# Mutating an antibody Fv against a DUF3601 protein

The target is a DUF3601 domain-containing protein from Pseudomonadota.

Target sequence: MIGNGSPKGAYSERGVGHGYSLMEPGKRYRVIKAFKDFDGQEHPVGEEWTYVGTAFLSYDDGRSIFVSLDGEKEWHIRMQDRAEEQGPILDNLRDYIAAL

Starting Fv, with heavy (HC) and light (LC) chains each numbered sequentially: VH: QVQLTESGPGLVAPSQSLSITCTVSGFSRPSSRVHWVRQPPGKGLEWLVVIKSSGSSYYNSALKSRLSISKDNSKSQVFLKMNSLQTDDTAMYYCARGPGFEYWGQGTTLTVSS VL: DIELTQSPATLSVTPGDSVSLSCRASQSNVLFFHWYQQKSHESPRLLIKYAFTRESGIPSRFSGSGSGTDFTLSINSVETEDFGMYFCQQDDPDGLTFGGGTKLEIK

Predicted complex (target, then binder):
């Protein structure tokens, strides 16, 4: 279960509104295969959100995915793009996330 | 569960080279990256370098010509080398692990003095 | 390089006061902000990550806010253990930098 979220604009105002994999800003998606993010948060099948954007921190291999569950608050799904972390999920995102 | 411990020579003369070691224990995420950050006495923090799990590195551009970082995975150690030491390199040297520096070592003091 | 300017340099308060510490980035390409506390003779301690998220074990009187290039650490009803140094830190594509710090001291 994703936590409380950050205020509107917390991430969307940081120039993160780019497509990533199948996701485009403003479009909605559903989790179709459960996964765990870098912070240990579970993302269960059926979880839905609007994709807000992404950022990549190359010296950290950090792929941040920003979403909104309610159109108001914004959430940070933290992924690490490494083989022993969330890299396999990121490489196969179409197996985990589907467009609505 | 991650613990970081710095060790180094303590006192070094100007123009010499430094090697300090970060020993990492607690392997919850074995590919985690290690950063070096220093703090001159009474002053703020200065990021120096990170070494990634792959072995590639990113350096503070102002110091890149004098720094090198390496690691020995079999010993869980990360090594910082700094050349051409000057008195203003006197500082506490920390290793730290992120993202966001959740884990810091206790630091090791380097004094550069004649 | 992105410079972080923290203000004020020193903030003198009485326990129970509420305070705000400022951190401003010189450029808009900052990705993330973090806040640290450092007490005398200790290593820094992460308080707030990603501008808004309290680290585990950090009291709820600490909160982060901000937009654009301006970020704030708020401490609601300062306690005696809160005195010390506070640093902000930013991440950008080329690396990371720290602010110069704000000293929170007893009035």
């Amino acid at each position: 279960m994703i936590g409380n979220g950050s205020p509107k604009g917390a991430y969307s105002e940081r120039g993160v509104g780019h497509g990533y994999s199948l996701m485009e800003p403003g479009k909605r998606y559903r989790v179709i295969k459960a996964f765990k993010d870098f912070d240990g948060q579970e993302h269960p099948v059926g979880e839905e959100w609007t994709y807000v954007g992404t950022a990549f921190l190359s010296y950290d291999d950090g792929r941040s995915i920003f979403v909104s569950l309610d159109g108001e608050k914004e959430w940070h799904i933290r992924m690490q793009d490494r083989a022993e972390e969330q890299g396999p999920i990121l490489d196969n995102l179409r197996d985990y996330i589907a467009a609505l | 569960q991650v613990q970081l411990t710095e060790s180094g020579p303590g006192l070094v003369a100007p123009s010499q080279s430094l090697s300090i070691t970060c020993t990492v224990s607690g392997f919850s995420r074995p590919s985690s990256r290690v950063h070096w950050v220093r703090q001159p006495p009474g002053k703020g923090l200065e990021w120096l370098v990170v070494i990634k799990s792959s072995g590639s590195s990113y350096y503070n551009s102002a110091l890149k010509s004098r720094l090198s970082i390496s690691k020995d995975n079999s010993k869980s150690q990360v090594f910082l080398k700094m050349n051409s030491l000057q008195t203003d390199d006197t500082a506490m040297y920390y290793c730290a692990r992120g993202p966001g520096f959740e884990y810091w070592g206790q630091g090791t003091t380097l004094t550069v003095s004649s | 390089d992105i410079e972080l300017t923290q203000s004020p340099a020193t903030l003198s308060v009485t326990p129970g006061d509420s305070v705000s510490l400022s951190c401003r980035a010189s450029q808009s390409n900052v990705l993330f902000f973090h806040w640290y506390q450092q007490k005398s003779h200790e290593s820094p301690r992460l308080l707030i990550k990603y501008a808004f998220t309290r680290e585990s074990g950090i009291p709820s009187r600490f909160s982060g806010s901000g937009s654009g290039t301006d970020f704030t650490l708020s401490i609601n009803s300062v306690e005696t253990e809160d005195f010390g140094m506070y640093f902000c830190q930013q991440d950008d594509p080329d690396g990371l930098t720290f602010g110069g710090g704000t000293k929170l001291e007893i009035k």

All structures and binding outcomes here come from computational models of the complex, not from measurements.

## Candidate 1: HC Y58F, LC V30I, LC P93E

Together, HC Y58F, LC V30I and LC P93E underperform the starting design in silico. HC Tyr58 hydrogen-bonds to target Ser58 and rests against target Tyr59, while the phenylalanine keeps neither contact here. LC Ile30 gains a backbone hydrogen bond to target Arg14 as LC Gly68 loses one, and LC Glu93 only grazes target Phe56. No single mutation can be blamed.

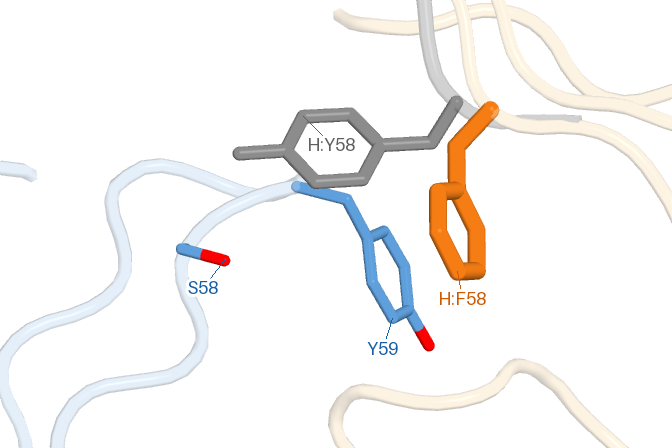
HC Y58F beside target Ser58 and Tyr59, with the old side chain gray, the new one orange and target residues blue. Here and below, any dashes link polar atoms that lie close in one sampled model; some don't hold up in repeat predictions, and the text doesn't count them.

## Candidate 2: HC Y58S, LC Y50D

The calculation strongly disfavors HC Y58S with LC Y50D. No reliable complex emerges, so only the old contacts offer clues. Two aromatic rings disappear, one from target Ser58 and Tyr59, the other from target His76 and Arg78. Aspartate could in principle pair with that arginine, but it cannot supply a ring's broad surface.

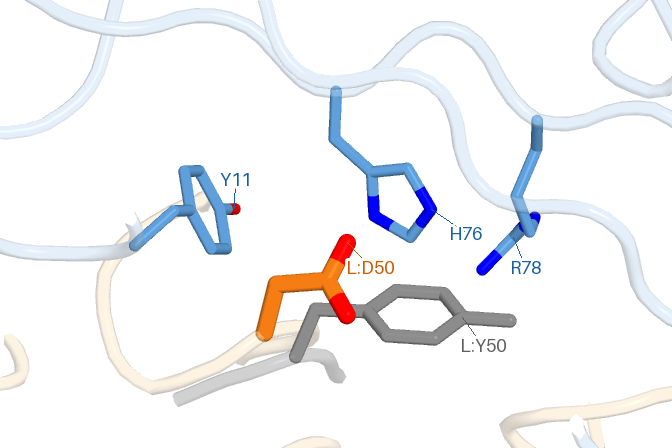
LC Y50D near target Tyr11, His76 and Arg78.

## Candidate 3: HC R29K, LC Y50Q

With HC R29K and LC Y50Q, the Fv is far less likely to bind, by the model, and its placement is uncertain. Lysine keeps the charge of HC Arg29 but lacks its flat guanidinium group, which may suit the contact with target Phe38. The LC ring against target His76 is also gone again.

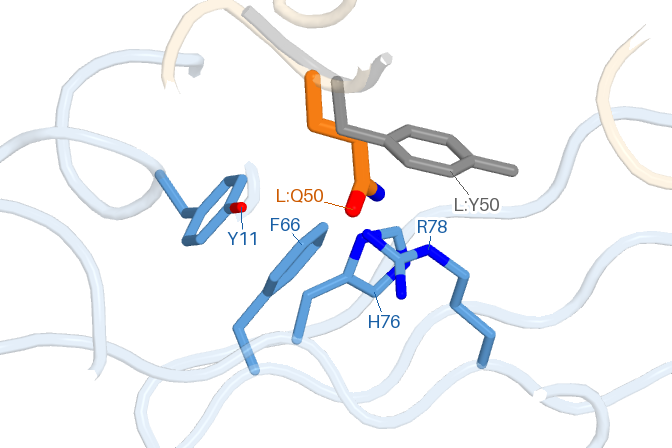
LC Y50Q, overlaid on the earlier pose, with target Tyr11, Phe66, His76 and Arg78.

## Candidate 4: LC F52I, LC D92F

LC F52I plus LC D92F is predicted to be highly deleterious, leaving no trustworthy pose. LC Phe52 covers target Ser6, Pro7 and Ala10, a patch that branched isoleucine may fit poorly. Alternatively, a bulky ring at LC 92 may crowd target Leu57 and Tyr59.

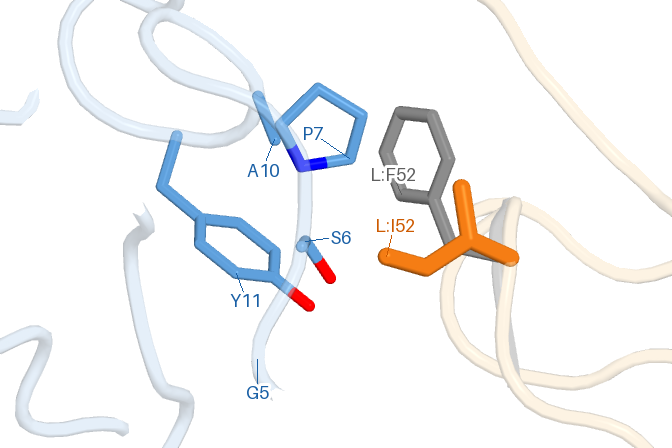
LC F52I, overlaid on the earlier pose, near target Ser6, Pro7 and Ala10.

## Candidate 5: HC S53L, LC Y50L

Pairing HC S53L with LC Y50L is computed to be very unfavorable. The binding mode is unresolved, but one leucine replaces a serine near the charged target Arg82 and Glu84, and the other replaces the ring against target His76. Acidic, polar and aliphatic substitutes for LC Tyr50 have now all fared badly, though always alongside another mutation.

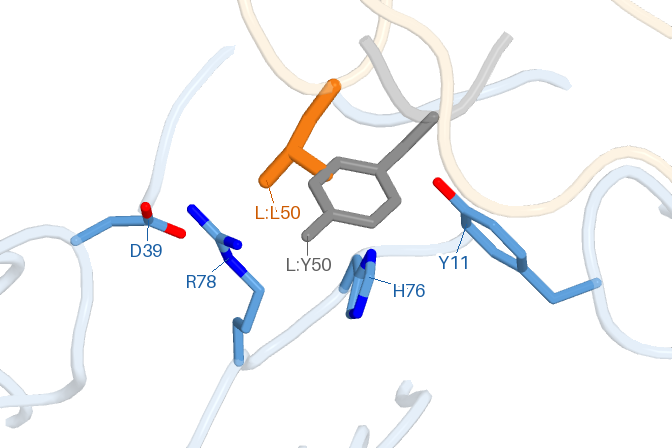
LC Y50L among target Tyr11, Asp39, His76 and Arg78.

## Candidate 6: HC S57A, LC D92S

HC S57A with LC D92S outperforms the starting design in silico and becomes the running best. The contacts do not explain why: HC 57 stays off the target, LC 92 still only brushes target Leu57 and Tyr59, and HC His35 loses its contact with that tyrosine. Removing a charge beside a largely hydrophobic patch is one possible benefit.

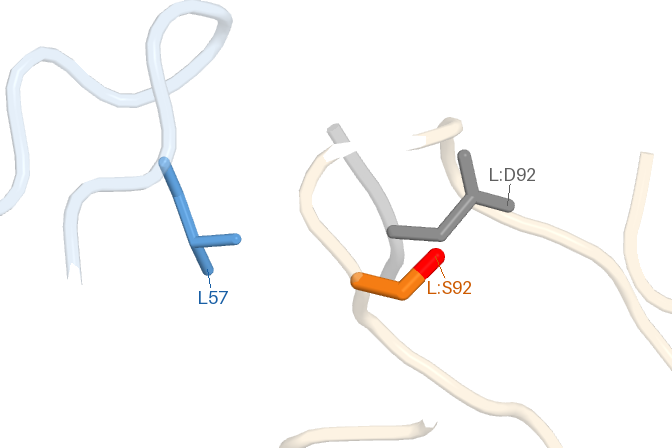
LC D92S next to target Leu57.

## Candidate 7: LC G95P, LC L96K

LC G95P and LC L96K together underperform the running best by a wide margin in silico, with no dependable complex. LC Leu96 normally gives target Tyr59 a nonpolar surface. Lysine would bring a charge there, while proline may restrict a loop that needs glycine's flexibility.

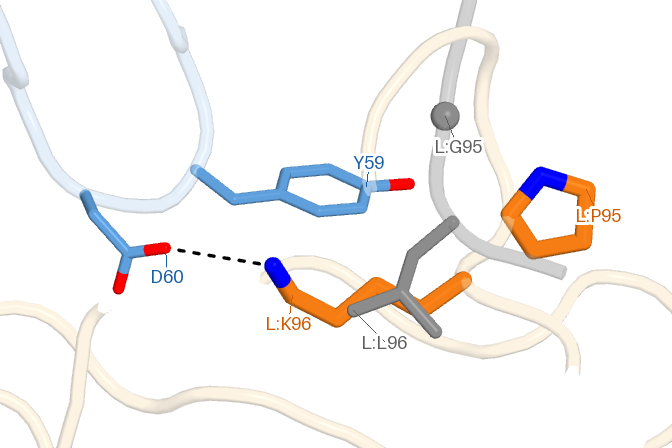
LC G95P and L96K with target Tyr59 and Asp60.

## Candidate 8: HC S53P, HC Y58G

The combination of HC S53P and HC Y58G is disfavored by the calculation. In the running best, HC Ser53 hydrogen-bonds to target Glu84; proline has no donor and leans on target Arg82 instead. Glycine at HC 58 gives up the packing against target Tyr59. Either loss could matter.

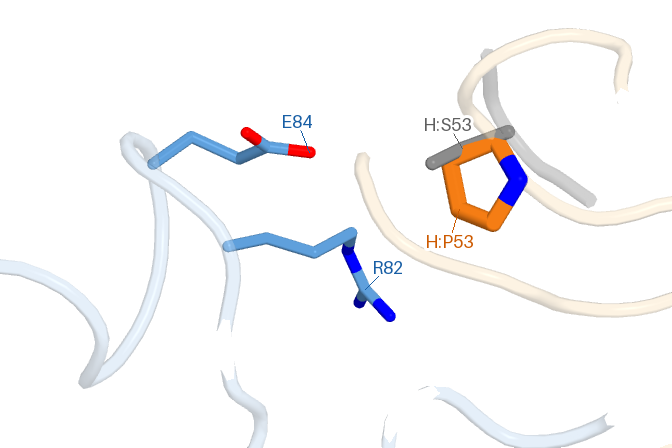
HC S53P near target Arg82 and Glu84.

## Candidate 9: HC Y58F, HC G100V, LC V30I

HC Y58F, HC G100V and LC V30I are jointly predicted to be beneficial, and all three carry forward. HC Phe58 keeps the contact with target Tyr59, and the larger LC Ile30 settles against target Arg14. HC Val100 makes no stable contact, but neighboring HC Pro99 now meets target Tyr59 and Asp60. Target Tyr59 also gains a hydrogen bond to the LC Ser92 backbone, while losing packing from LC Asp91 and Leu96.

Two of these mutations also appear in candidate 1, so the reversal presumably reflects HC Val100, the absence of LC Glu93, or the changed background.

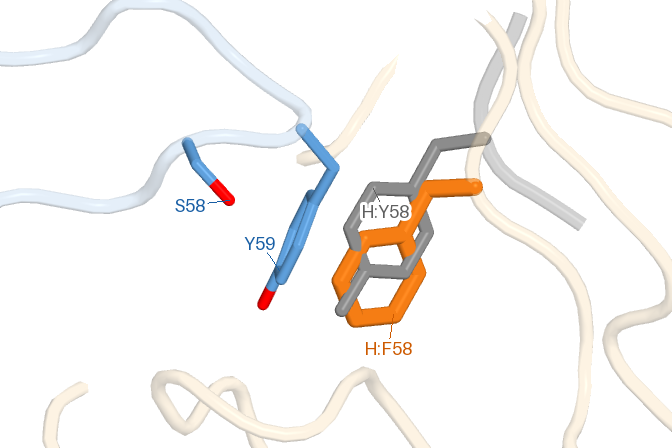
HC Y58F alongside target Ser58 and Tyr59.

## Candidate 10: LC L31P, LC D91A

The calculation favors LC L31P with LC D91A, and both join the running best. LC Leu31 touches target Ala55, Leu57 and Phe66, whereas proline keeps only Ala55. LC Ala91 gives up aspartate's hydrogen bond to target Tyr59. Elsewhere, LC Asn29, Phe32 and Phe71 pick up target Gly15, Ala55 and Arg14, respectively, although LC Ile30 leaves that arginine. Proline may steady the loop, and alanine may avoid the cost of burying a charge against target Leu57.

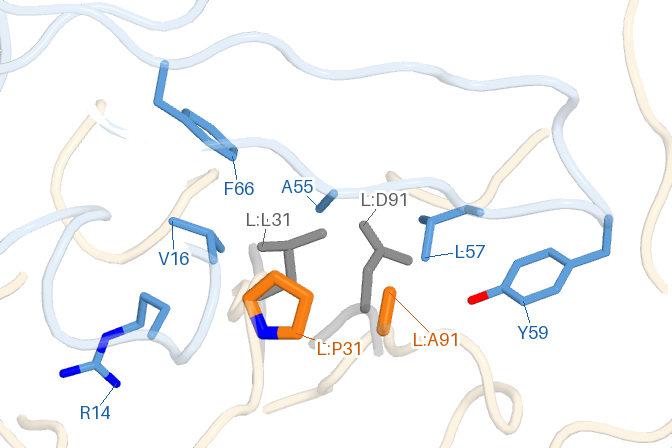
LC L31P and D91A with target Arg14, Ala55, Leu57, Tyr59 and Phe66.

## Candidate 11: LC P31S, LC G95S

Introducing LC P31S and LC G95S is computed to be strongly unfavorable. LC Ser95 adds a backbone hydrogen bond to target Tyr59, but LC Ser31 hardly reaches target Ala55. LC Asn29 and Gly68 also lose their contacts with target Gly15 and Arg14, consistent with proline helping to organize this region.

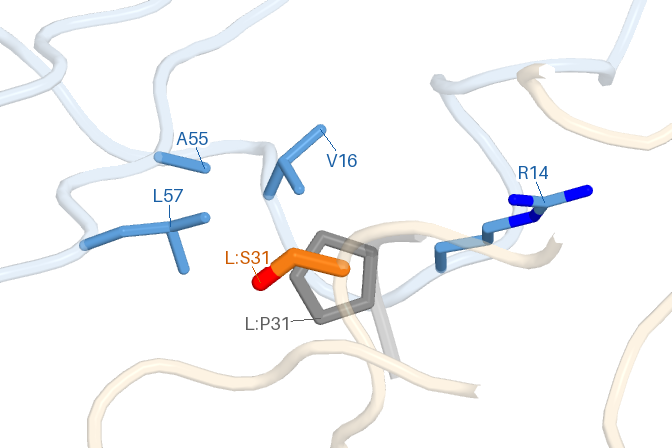
LC P31S near target Arg14, Val16, Ala55 and Leu57.

## Candidate 12: LC F52I, LC S92F

By the model, LC F52I with LC S92F makes binding much less likely. As in candidate 4, no credible pose results. The cause could be removing the ring from target Pro7 and Ala10, or disturbing the backbone hydrogen bond between LC 92 and target Tyr59.

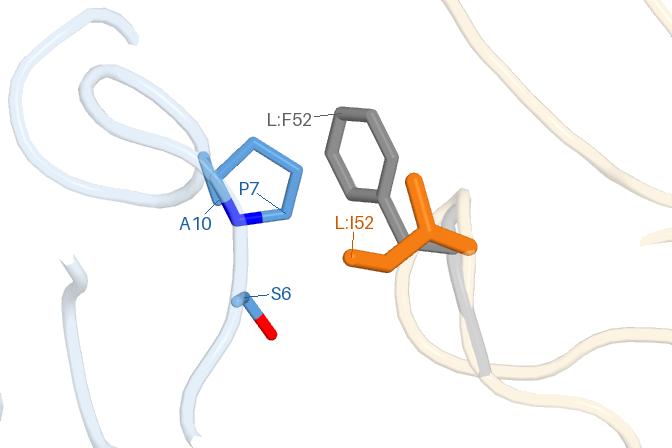
LC F52I, superimposed on the earlier pose, beside target Ser6, Pro7 and Ala10.

## Candidate 13: HC K52Y, LC G95W

HC K52Y plus LC G95W is predicted to be severely deleterious, and the Fv cannot be placed reliably. HC Lys52 forms a salt bridge with target Asp61 and a hydrogen bond to the target Ser58 backbone. Tyrosine cannot replace that charge, and tryptophan may be too large beside target Tyr59.

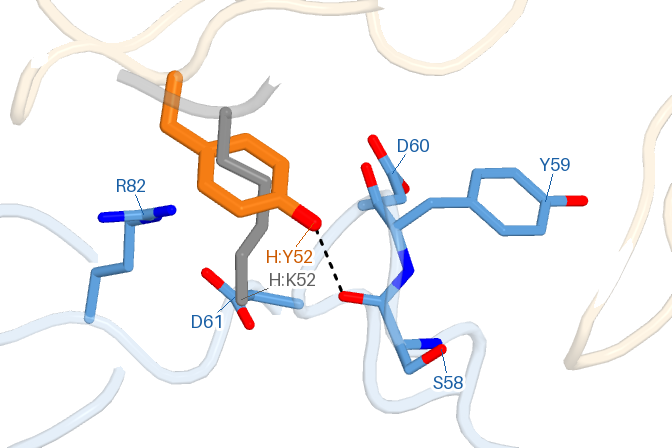
HC K52Y with target Ser58, Tyr59, Asp60, Asp61 and Arg82.

## Candidate 14: HC F58Y, LC L96Y

The reversion HC F58Y, combined with LC L96Y, greatly underperforms in silico. Both positions still contact target Tyr59, and LC Pro93 even gains target Leu57, so the contacts leave this drop unexplained.

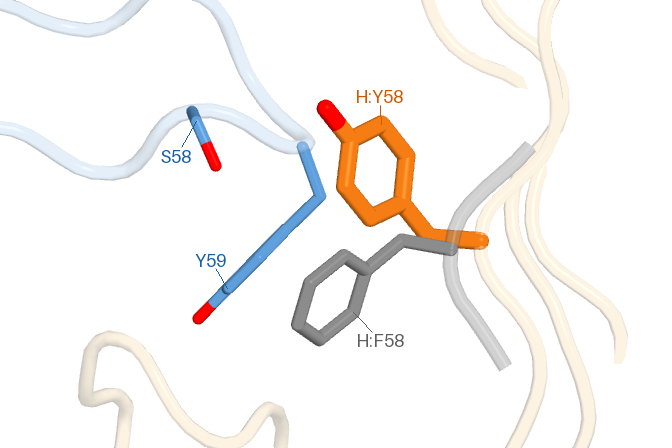
HC F58Y next to target Ser58 and Tyr59.

## Candidate 15: HC R29K, LC F33A

HC R29K with LC F33A is heavily disfavored by the calculation. HC Arg29 lies against target Phe38, hydrogen-bonds to its backbone and pairs with target Glu85; lysine merely skims target Glu84. LC Phe33 has little direct contact, yet LC Asn29, Pro31 and Phe32 each lose packing in this candidate, suggesting that its ring supports the loop.

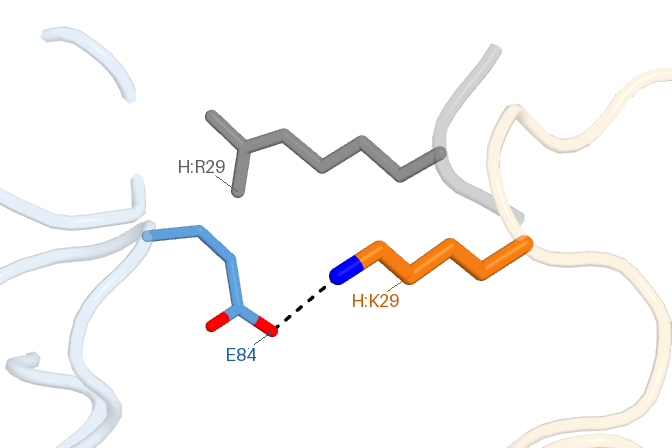
HC R29K near target Glu84, with the old binder overlaid on the new pose.

## Candidate 16: HC F58I, LC T53D

Combining HC F58I and LC T53D is computed to be unfavorable. HC Ile58 still meets target Tyr59, and LC 53 stays off the target. However, HC Lys52 loses its bonds to target Ser58 and Asp61, which may outweigh a new salt bridge between HC Arg29 and target Glu84.

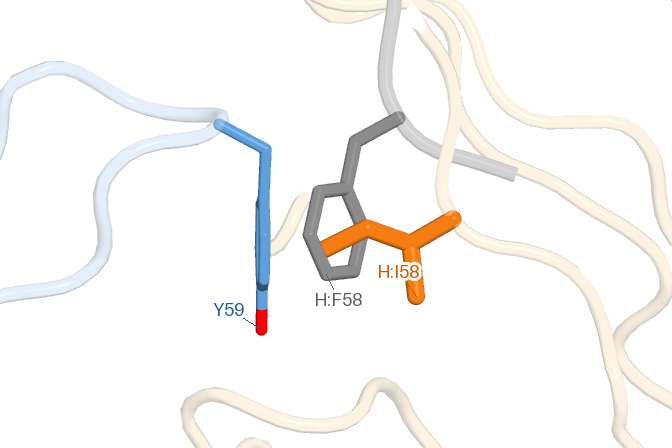
HC F58I beside target Tyr59.

## The final design

Candidate 10 is the overall best and far outperforms the start in silico, with a confidently predicted interface. It carries HC S57A, Y58F and G100V, plus LC V30I, L31P, D91A and D92S.

Final sequence: VH: QVQLTESGPGLVAPSQSLSITCTVSGFSRPSSRVHWVRQPPGKGLEWLVVIKSSGSAFYNSALKSRLSISKDNSKSQVFLKMNSLQTDDTAMYYCARGPVFEYWGQGTTLTVSS VL: DIELTQSPATLSVTPGDSVSLSCRASQSNIPFFHWYQQKSHESPRLLIKYAFTRESGIPSRFSGSGSGTDFTLSINSVETEDFGMYFCQQASPDGLTFGGGTKLEIK

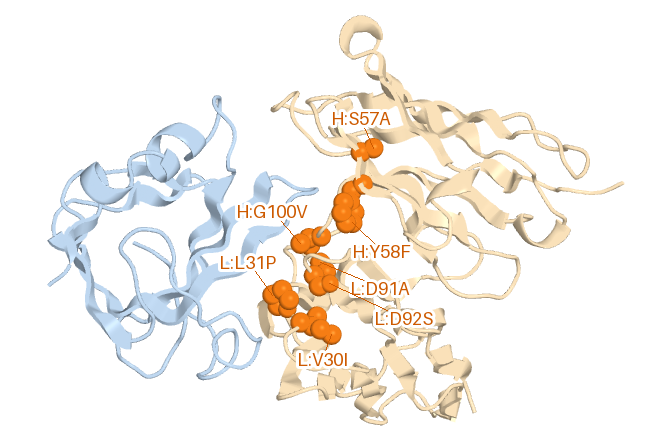
The final complex, with the target pale blue, the binder pale orange and side chains that differ from the start as orange spheres.

## What this target wants

Every candidate changes several residues, so individual preferences are inferences. On the heavy chain, the predictions favor basic side chains facing acidic ones: HC Arg29, Arg33 and Lys52 with target Glu85, Asp60 and Asp61, respectively. Around target Tyr59 they favor nonpolar packing from HC Val50, HC Phe58 and LC Leu96, with small, uncharged residues at LC 91 and 92.

Aromatic rings carry much of the modelled light-chain interface: LC Phe32 against target Leu57 and Phe66, LC Tyr50 against target His76 and Arg78, and LC Phe52 against target Pro7 and Ala10. LC Pro31 and Phe33 appear to support their loop.

The predictions disfavor combinations that strip those rings, swap HC Arg29 for lysine, replace HC Lys52 or LC Gly95, or add bulk or charge to the LC loop beside target Tyr59.